Side-chain changes in a minibinder for a DUF5680 protein

The target was a DUF5680 domain-containing protein from Candidatus Curtissbacteria, possibly just one domain of it.

Target sequence: MVLFPEGEEKLIFLLISNNIQPVSTPLIKGTTQYDFQNGEYLYRDIFVTGEGNFAGQEVICRGNSPIWTMVYCGAVDQGGMSDFLHISGAKENIGISKDDIFNFLRKALYKNSEEVRFGFPGRRIYQEEKWSYSEIGKKDFRDSPGFSGDEHITYKKRLVYRLFYQGGFLPACWKNSQIILEGLFKPKQEV

Starting binder: LTEEEIKDHLRRLGAKLRAYLRAGDDEGARRAISGMIIMIKVASAENVSNETLNATFDEIRAAR

Modelled complex:
């Protein structure tokens, strides 16, 4: 356990505040929490991290009412996992950091933002040099109360990242959830 | 990913959403909305400030 004096605590906050701003006192002890408030909408991502495994939840609220959520669990391993369900114990340095893996993940999500993580049918693949991102939707919310799927990243064909997700829209049907979420992003009028 | 790339992507998604809603294209609108949710996560992970995200969403709403 690492203890931070008051001065170092403020320094850590200053270093974070220029980029991402996790809440200083998360709602659940031992978690990391990121909040984004825009008008009556709140986006929250709250998660725990172990020695390579992680799990968390994203929520969107309108006022005090949750309207969308997604839970996830996954793993990252710089040395490569032996399969999708296990973190490899082999510590072969393949010359990448955890930051490299997450940087590539964010680029893949950016390039495919309209197609990933909502269970859309089919497989998405994004490749750049020795990196490969793959995502497959297993359940699309158009015909069900929720959505699910999985994704993984390989580097030099070694599995270095995996994630499974499941989520849902909390109003009675997906069309109502779509209409509510449109209020967050929808322009009010044409100019 | 840079802050400007993220902002530009959100602007493009907003423009797509406007066009899809005007055309009555529900599938397109759904994908644009899902893309904007993905980009909130990406922006948070890239340390884009909440101030910048708020300004971007306000701009998208006002652009209508």
């Amino acid at each position: 356990m690492v203890l931070f004096p008051e001065g170092e605590e403020k320094l850590i906050f200053l270093l974070i505040s220029n980029n991402i701003q996790p809440v200083s006192t998360p709602l659940i002890k031992g978690t990391t929490q990121y909040d984004f408030q825009n008008g009556e909408y709140l986006y929250r991502d709250i998660f725990v991290t172990g020695e390579g495994n992680f799990a968390g939840q994203e929520v969107i609220c309108r006022g005090n009412s949750p309207i969308w959520t997604m839970v996830y669990c996954g793993a990252v391993d710089q040395g490569g996992m032996s399969d999708f369900l296990h973190i490899s114990g082999a510590k072969e340095n393949i010359g990448i950091s955890k930051d490299d893996i997450f940087n590539f993940l964010r680029k893949a999500l950016y390039k495919n933002s309209e197609e990933v993580r909502f269970g859309f049918p089919g497989r998405r693949i994004y490749q750049e040099e020795k990196w490969s991102y793959s995502e497959i939707g297993k359940k699309d919310f158009r015909d069900s109360p929720g959505f699910s799927g999985d994704e993984h990243i390989t580097y030099k064909k070694r599995l270095v990242y995996r994630l499974f997700y499941q989520g849902g829209f909390l109003p009675a049907c997906w069309k109502n959830s779509q209409i509510i979420l449109e209020g967050l992003f929808k322009p009010k009028q044409e100019v | 990913l840079t802050e400007e790339e993220i902002k530009d992507h959100l602007r493009r998604l907003g423009a797509k959403l406007r066009a899809y809603l005007r055309a009555g294209d529900d599938e397109g609108a759904r994908r644009a909305i899902s893309g904007m949710i993905i980009m909130i996560k990406v922006a948070s992970a890239e340390n884009v400030s909440n101030e910048t995200l708020n300004a971007t969403f306000d701009e998208i709403r006002a652009a209508r």

Every structure and binding outcome described here was computed rather than measured.

The first variant combined Arg12Tyr and Phe57Tyr in the binder, and computed binding fell steeply. Arg12 had only grazed the target's Tyr110, while Phe57, in the binder's third helix, had rested against target Phe36 and Phe185. A hydroxyl may be unwelcome between those rings, but the variant could not be placed reliably, and neither change could be singled out.

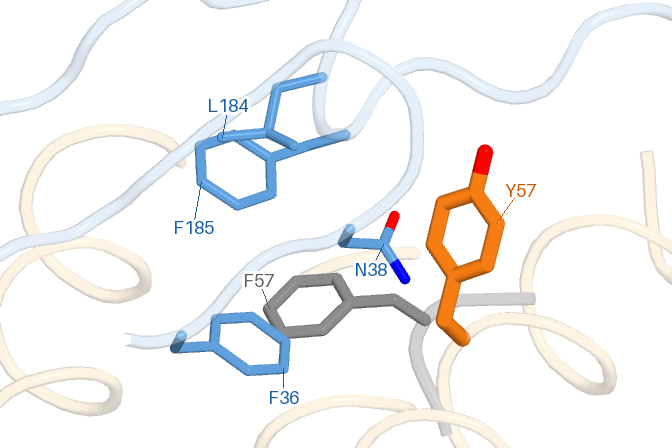
Phe57Tyr, laid onto the earlier pose near target Phe36 and Phe185, with the old side chain gray, the new one orange and target residues blue. Throughout, dashed lines are the polar contacts of just the one model drawn; the description keeps to bonds found in a majority of the models.

Glu27Pro, early in the binder's second helix, scored below the starting design. The glutamate had formed a salt bridge with target Arg142, whereas proline made no consistent contact. An acidic side chain may suit this positively charged neighborhood better.

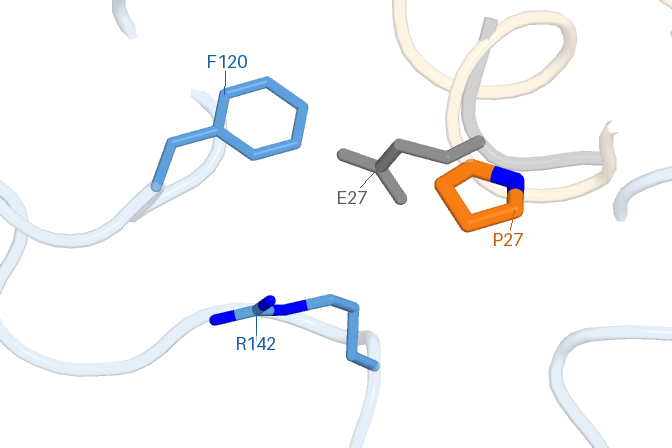
Glu27Pro beside target Phe120 and Arg142.

Leu13Ile with Ile38Ala was predicted to diminish binding greatly. Binder Leu13, in the first helix, had leaned on target Glu114, and Ile38 had lain against target Leu109, Ser113, Val116 and Arg117. Alanine could hardly fill that space, although the lack of a dependable pose left this explanation tentative.

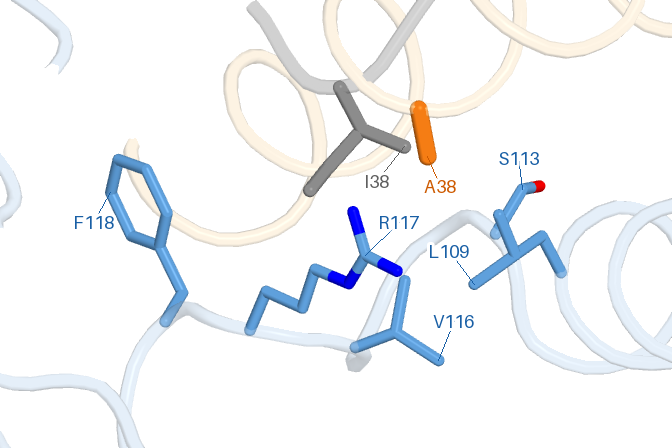
Ile38Ala with target Leu109, Ser113, Val116 and Arg117.

With Ala45Gly, late in the second helix, the modelled interaction got stronger. Alanine had packed against target Arg106, which glycine only brushed, and binder Ile38 lost contact with target Val116. These losses did not explain the gain. The variant became the working design.

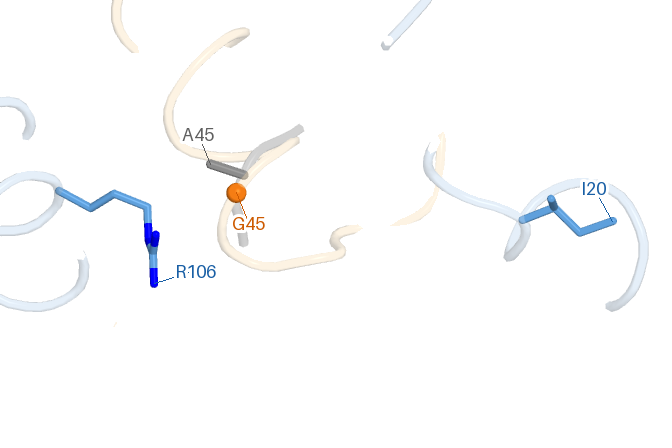
Ala45Gly near target Ile20 and Arg106.

Adding Ser44Val and Asn54Ser raised computed binding again. Valine kept the serine's contact with target Tyr34 and also reached Ile20, plausibly a better use of that greasy surface. In the third helix, Ser54 retained the contact with target Phe36 and the hydrogen bond to Asn38, but gave up a bond to the Gln37 backbone. Both changes were carried forward, their separate contributions unknown.

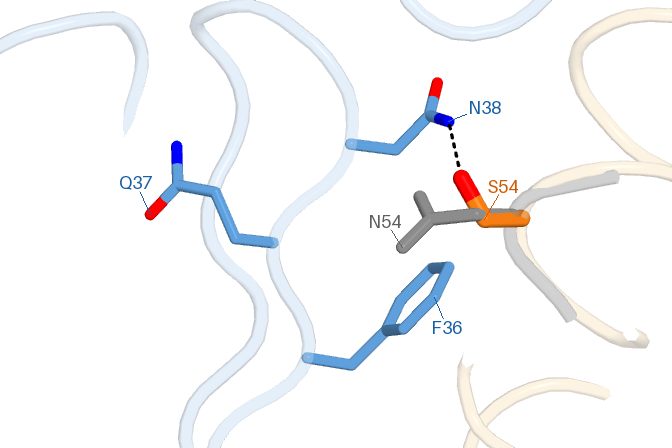
Asn54Ser with target Phe36, Gln37 and Asn38.

Arg61Lys, near the binder's C-terminus, was inferior to the working design by the score. Arginine had hydrogen-bonded to target Asn38 and lain against Phe185 and Lys186, but lysine found no lasting partner. Since both are positive, arginine's reach and broad hydrogen-bonding tip probably mattered more than charge.

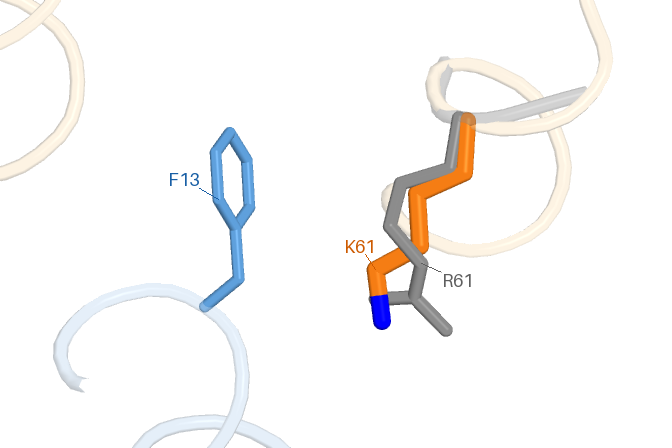
Arg61Lys near target Phe13, with the old binder laid onto the new pose.

Arg31Met and Lys41Phe, both in the second helix, together weakened the modelled interaction. Methionine still touched target Phe120 but lost the arginine's hydrogen bond to the Glu114 backbone. Phenylalanine met target Leu109 in place of the lysine's salt bridges to Asp45 and Glu58. Leaving those two acids without their partner was a plausible cost.

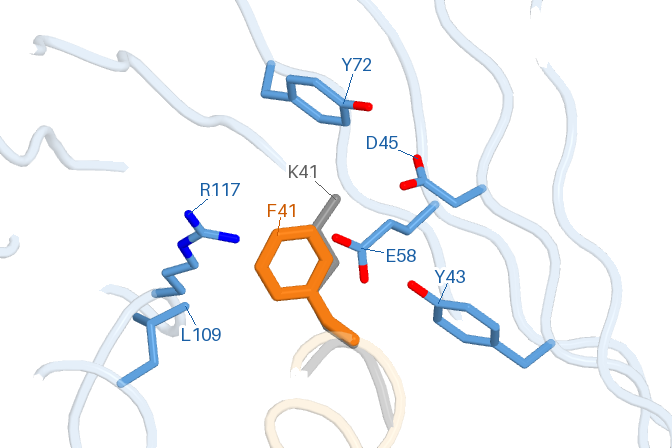
Lys41Phe among target Asp45, Glu58, Tyr72 and Leu109.

Arg31Lys alone left computed binding essentially unchanged, and the working design kept its arginine. Like methionine, lysine touched target Phe120 without bonding to the Glu114 backbone. That bond therefore seemed dispensable, suggesting that the previous setback came from position 41, from losing the charge at 31, or both.

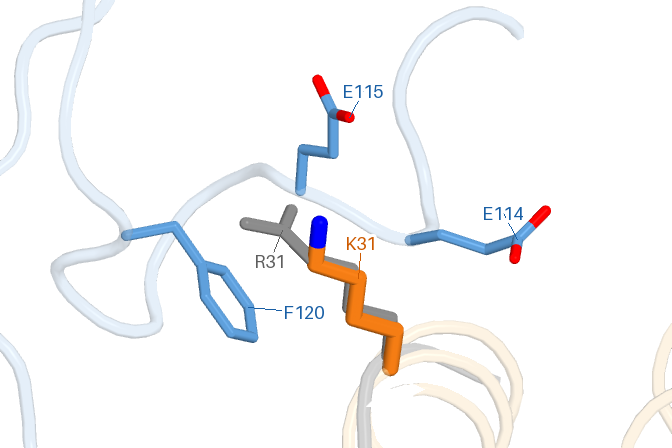
Arg31Lys with target Glu114, Glu115 and Phe120.

Ser34Val with Met36Leu, in the middle of the second helix, scored below the working design. Valine kept the serine's contacts with target Phe118 and Phe120 and added Glu114. Leucine, however, lost the methionine's hold on target Phe185 and merely grazed Ile12. The binder shifted, and its Leu17 also left Phe185. Branched side chains may have fitted poorly at either position.

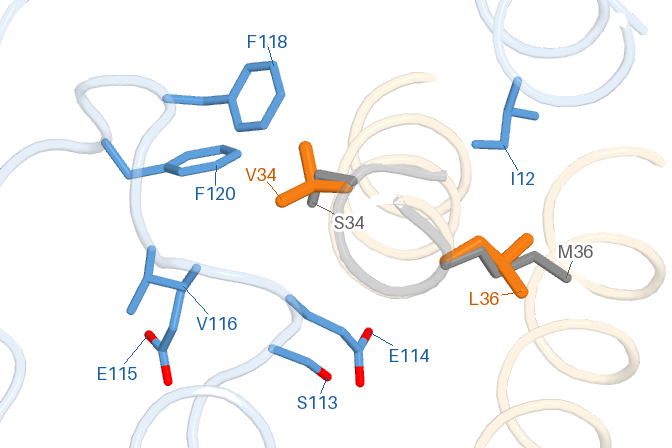
Ser34Val and Met36Leu near target Ile12, Glu114, Phe118 and Phe120, with the old binder laid onto the new pose.

Computed binding went down with Glu27Lys and Ile38Thr. The first change replaced the salt bridge to target Arg142 with two neighboring positive charges. The second kept contact with target Leu109 and Ser113 but lost Val116, Arg117 and Phe118. Charge repulsion and a smaller, more polar side chain in a largely hydrophobic site could each have contributed.

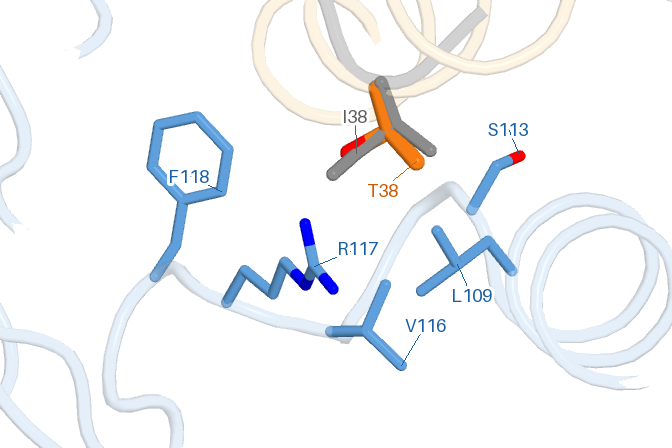
Ile38Thr with target Leu109, Ser113, Val116 and Phe118.

Leu21Val with Ile38Ala made the modelled interaction much weaker. In the first helix, valine preserved the leucine's contact with target Glu182. Alanine only skimmed target Ser113 and Val116, where isoleucine had filled the space from Leu109 to Phe118. The binder also lost salt bridges to target Lys175 and Arg142. The shrinkage at 38 looked the likelier cause.

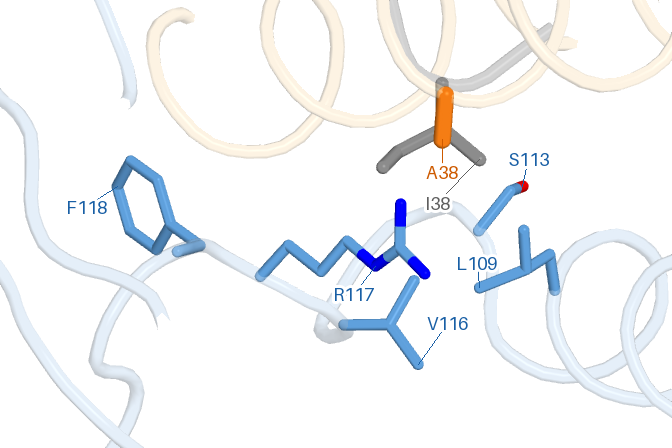
Ile38Ala beside target Leu109, Ser113, Val116 and Phe118.

Arg30Ser with Ile38Ala scored far below the working design. Binder Arg30 had packed against target Phe141 and Arg142 and hydrogen-bonded to Gln178, whereas serine made only glancing contacts. Ala38 held on to target Ser113 alone. Alanine at 38 had now accompanied large predicted losses with three different partner changes, strongly suggesting a need for bulk there, though it was never tested alone.

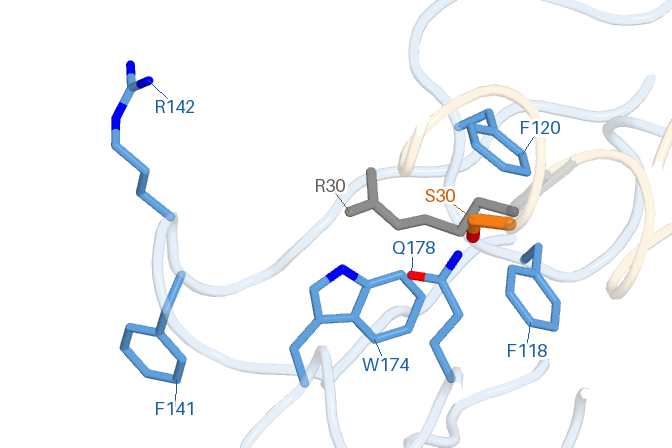
Arg30Ser with target Phe141, Arg142, Trp174 and Gln178.

Glu27Asp scored about level with the working design and was not adopted. The shorter acid hardly reached target Arg142, so the salt bridge itself appeared unnecessary. Set beside the proline and lysine variants, this suggested that a negative charge nearby might be enough.

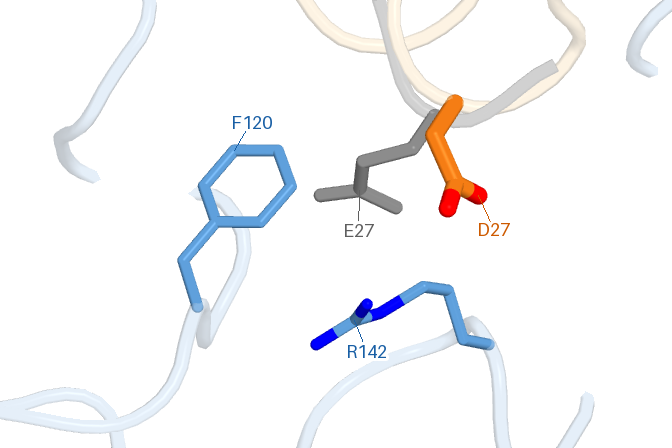
Glu27Asp near target Phe120 and Arg142.

Ala32Pro with Ile37Leu was predicted to diminish binding. Position 32 barely met target Glu114 with either side chain, but a proline within a helix removes a backbone hydrogen bond. Ile37 had nestled against target Ile60, Trp68 and Phe118, while leucine, in a shifted pose, only brushed Ile12 and Phe118. A distorted second helix or a mismatch in side-chain shape could have been responsible.

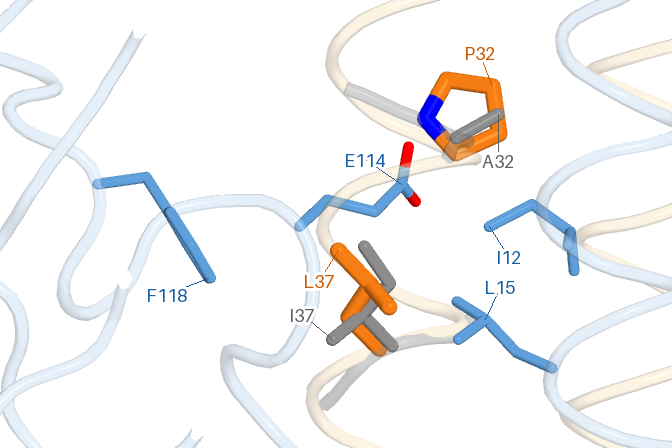
Ile37Leu and Ala32Pro near target Ile12, Leu15, Glu114 and Phe118, with the old binder laid onto the new pose.

Val44His with Thr56Val was predicted to boost binding. Histidine traded target Ile20 for Tyr43 while keeping Tyr34, perhaps because its ring suited the two tyrosines. Position 56, in the third helix, had no regular target contact before or after, so any effect there was probably indirect. Binder Lys41 also gained a hydrogen bond to target Tyr72. Both changes entered the working design, and neither could claim sole credit.

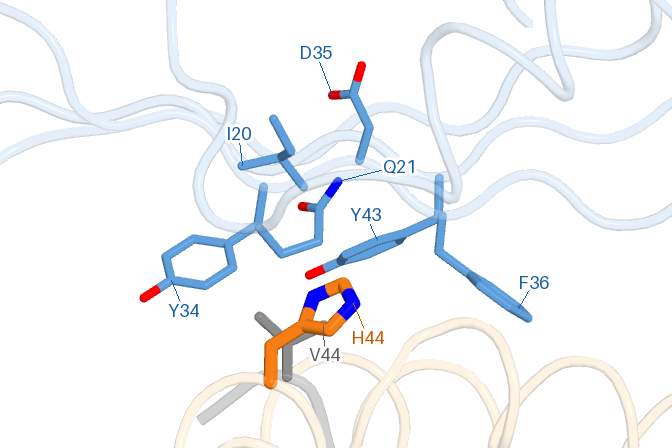
Val44His with target Ile20, Tyr34, Phe36 and Tyr43.

Ile37Asp with Leu53Ile sent computed binding sharply down. Aspartate kept target Phe118 but lost Ile60 and Trp68, lying against Leu14 and Leu15 as the binder moved. In the third helix, isoleucine lost the leucine's contact with target Phe36. Placing a charge among hydrophobic side chains was probably costly, though the change at 53 may have shared the blame.

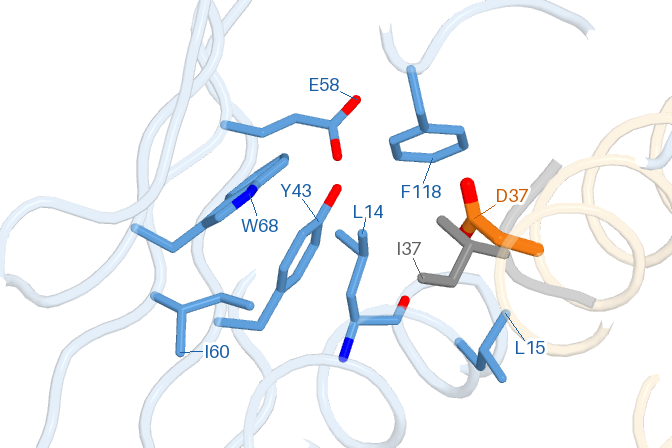
Ile37Asp among target Leu14, Leu15, Ile60, Trp68 and Phe118.

Leu13Gly with Phe57Gln was far inferior by the score. Glycine, which tends to loosen helices, lost the leucine's contact with target Glu114. Glutamine left target Phe36 and Phe185 and only grazed Phe13, Leu14 and Ser17 in an altered pose. Both positions had also been changed in earlier large setbacks, so their original hydrophobic shapes may matter, although neither was tested alone.

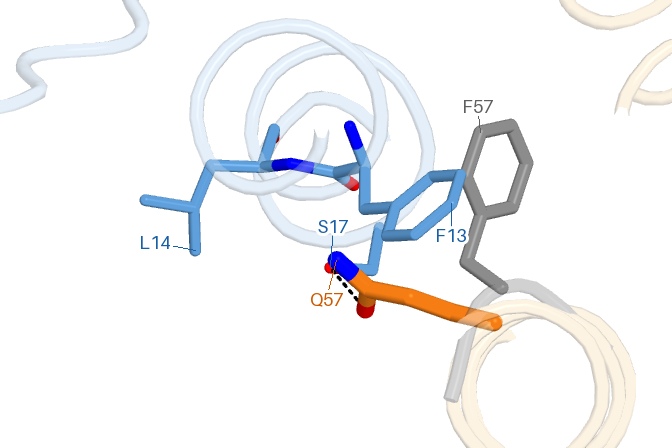
Phe57Gln near target Phe13, Leu14 and Ser17, with the old binder laid onto the new pose.

The best design overall was the one produced by Val44His and Thr56Val. It differed from the start by Ser44His, Ala45Gly, Asn54Ser and Thr56Val, scored far above it, and had a confidently predicted interface.

Final binder: LTEEEIKDHLRRLGAKLRAYLRAGDDEGARRAISGMIIMIKVAHGENVSNETLSAVFDEIRAAR

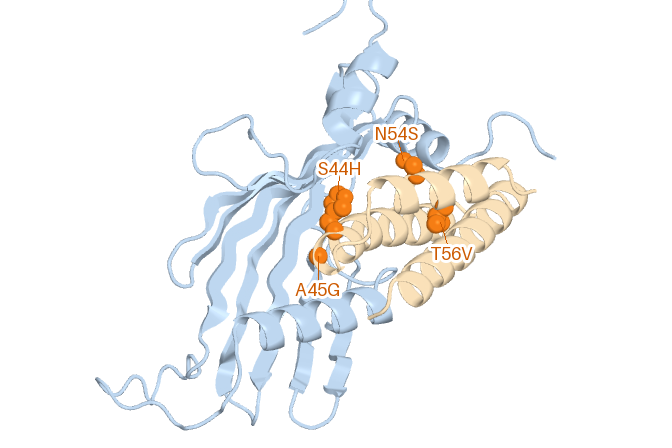
The whole final complex, with the target pale blue, the binder pale orange and the side chains that differ from the start as orange spheres.

The predictions favored a well-filled hydrophobic center on the binder's second helix: Ile37 against target Ile60, Trp68 and Phe118, and Ile38 against target Leu109, Val116 and Phe118. They also favored keeping binder Met36, Leu53 and Phe57 over the target's Phe36 and Phe185, and binder Leu13 against target Glu114. Most of this evidence came from paired changes.

Around that center, they favored lysine at binder position 41 for target Asp45 and Glu58, arginine at 61 for target Asn38, either acid at 27, and arginine or lysine at 31. The predicted gains came where the second helix ends and the third runs back, with histidine at 44 beside the target's tyrosines and glycine at 45, accompanied by serine at 54 and valine at 56. The predictions argued against shrinking the central isoleucines or making them polar, stripping the charge from 41, placing a positive charge at 27, and introducing proline into the second helix.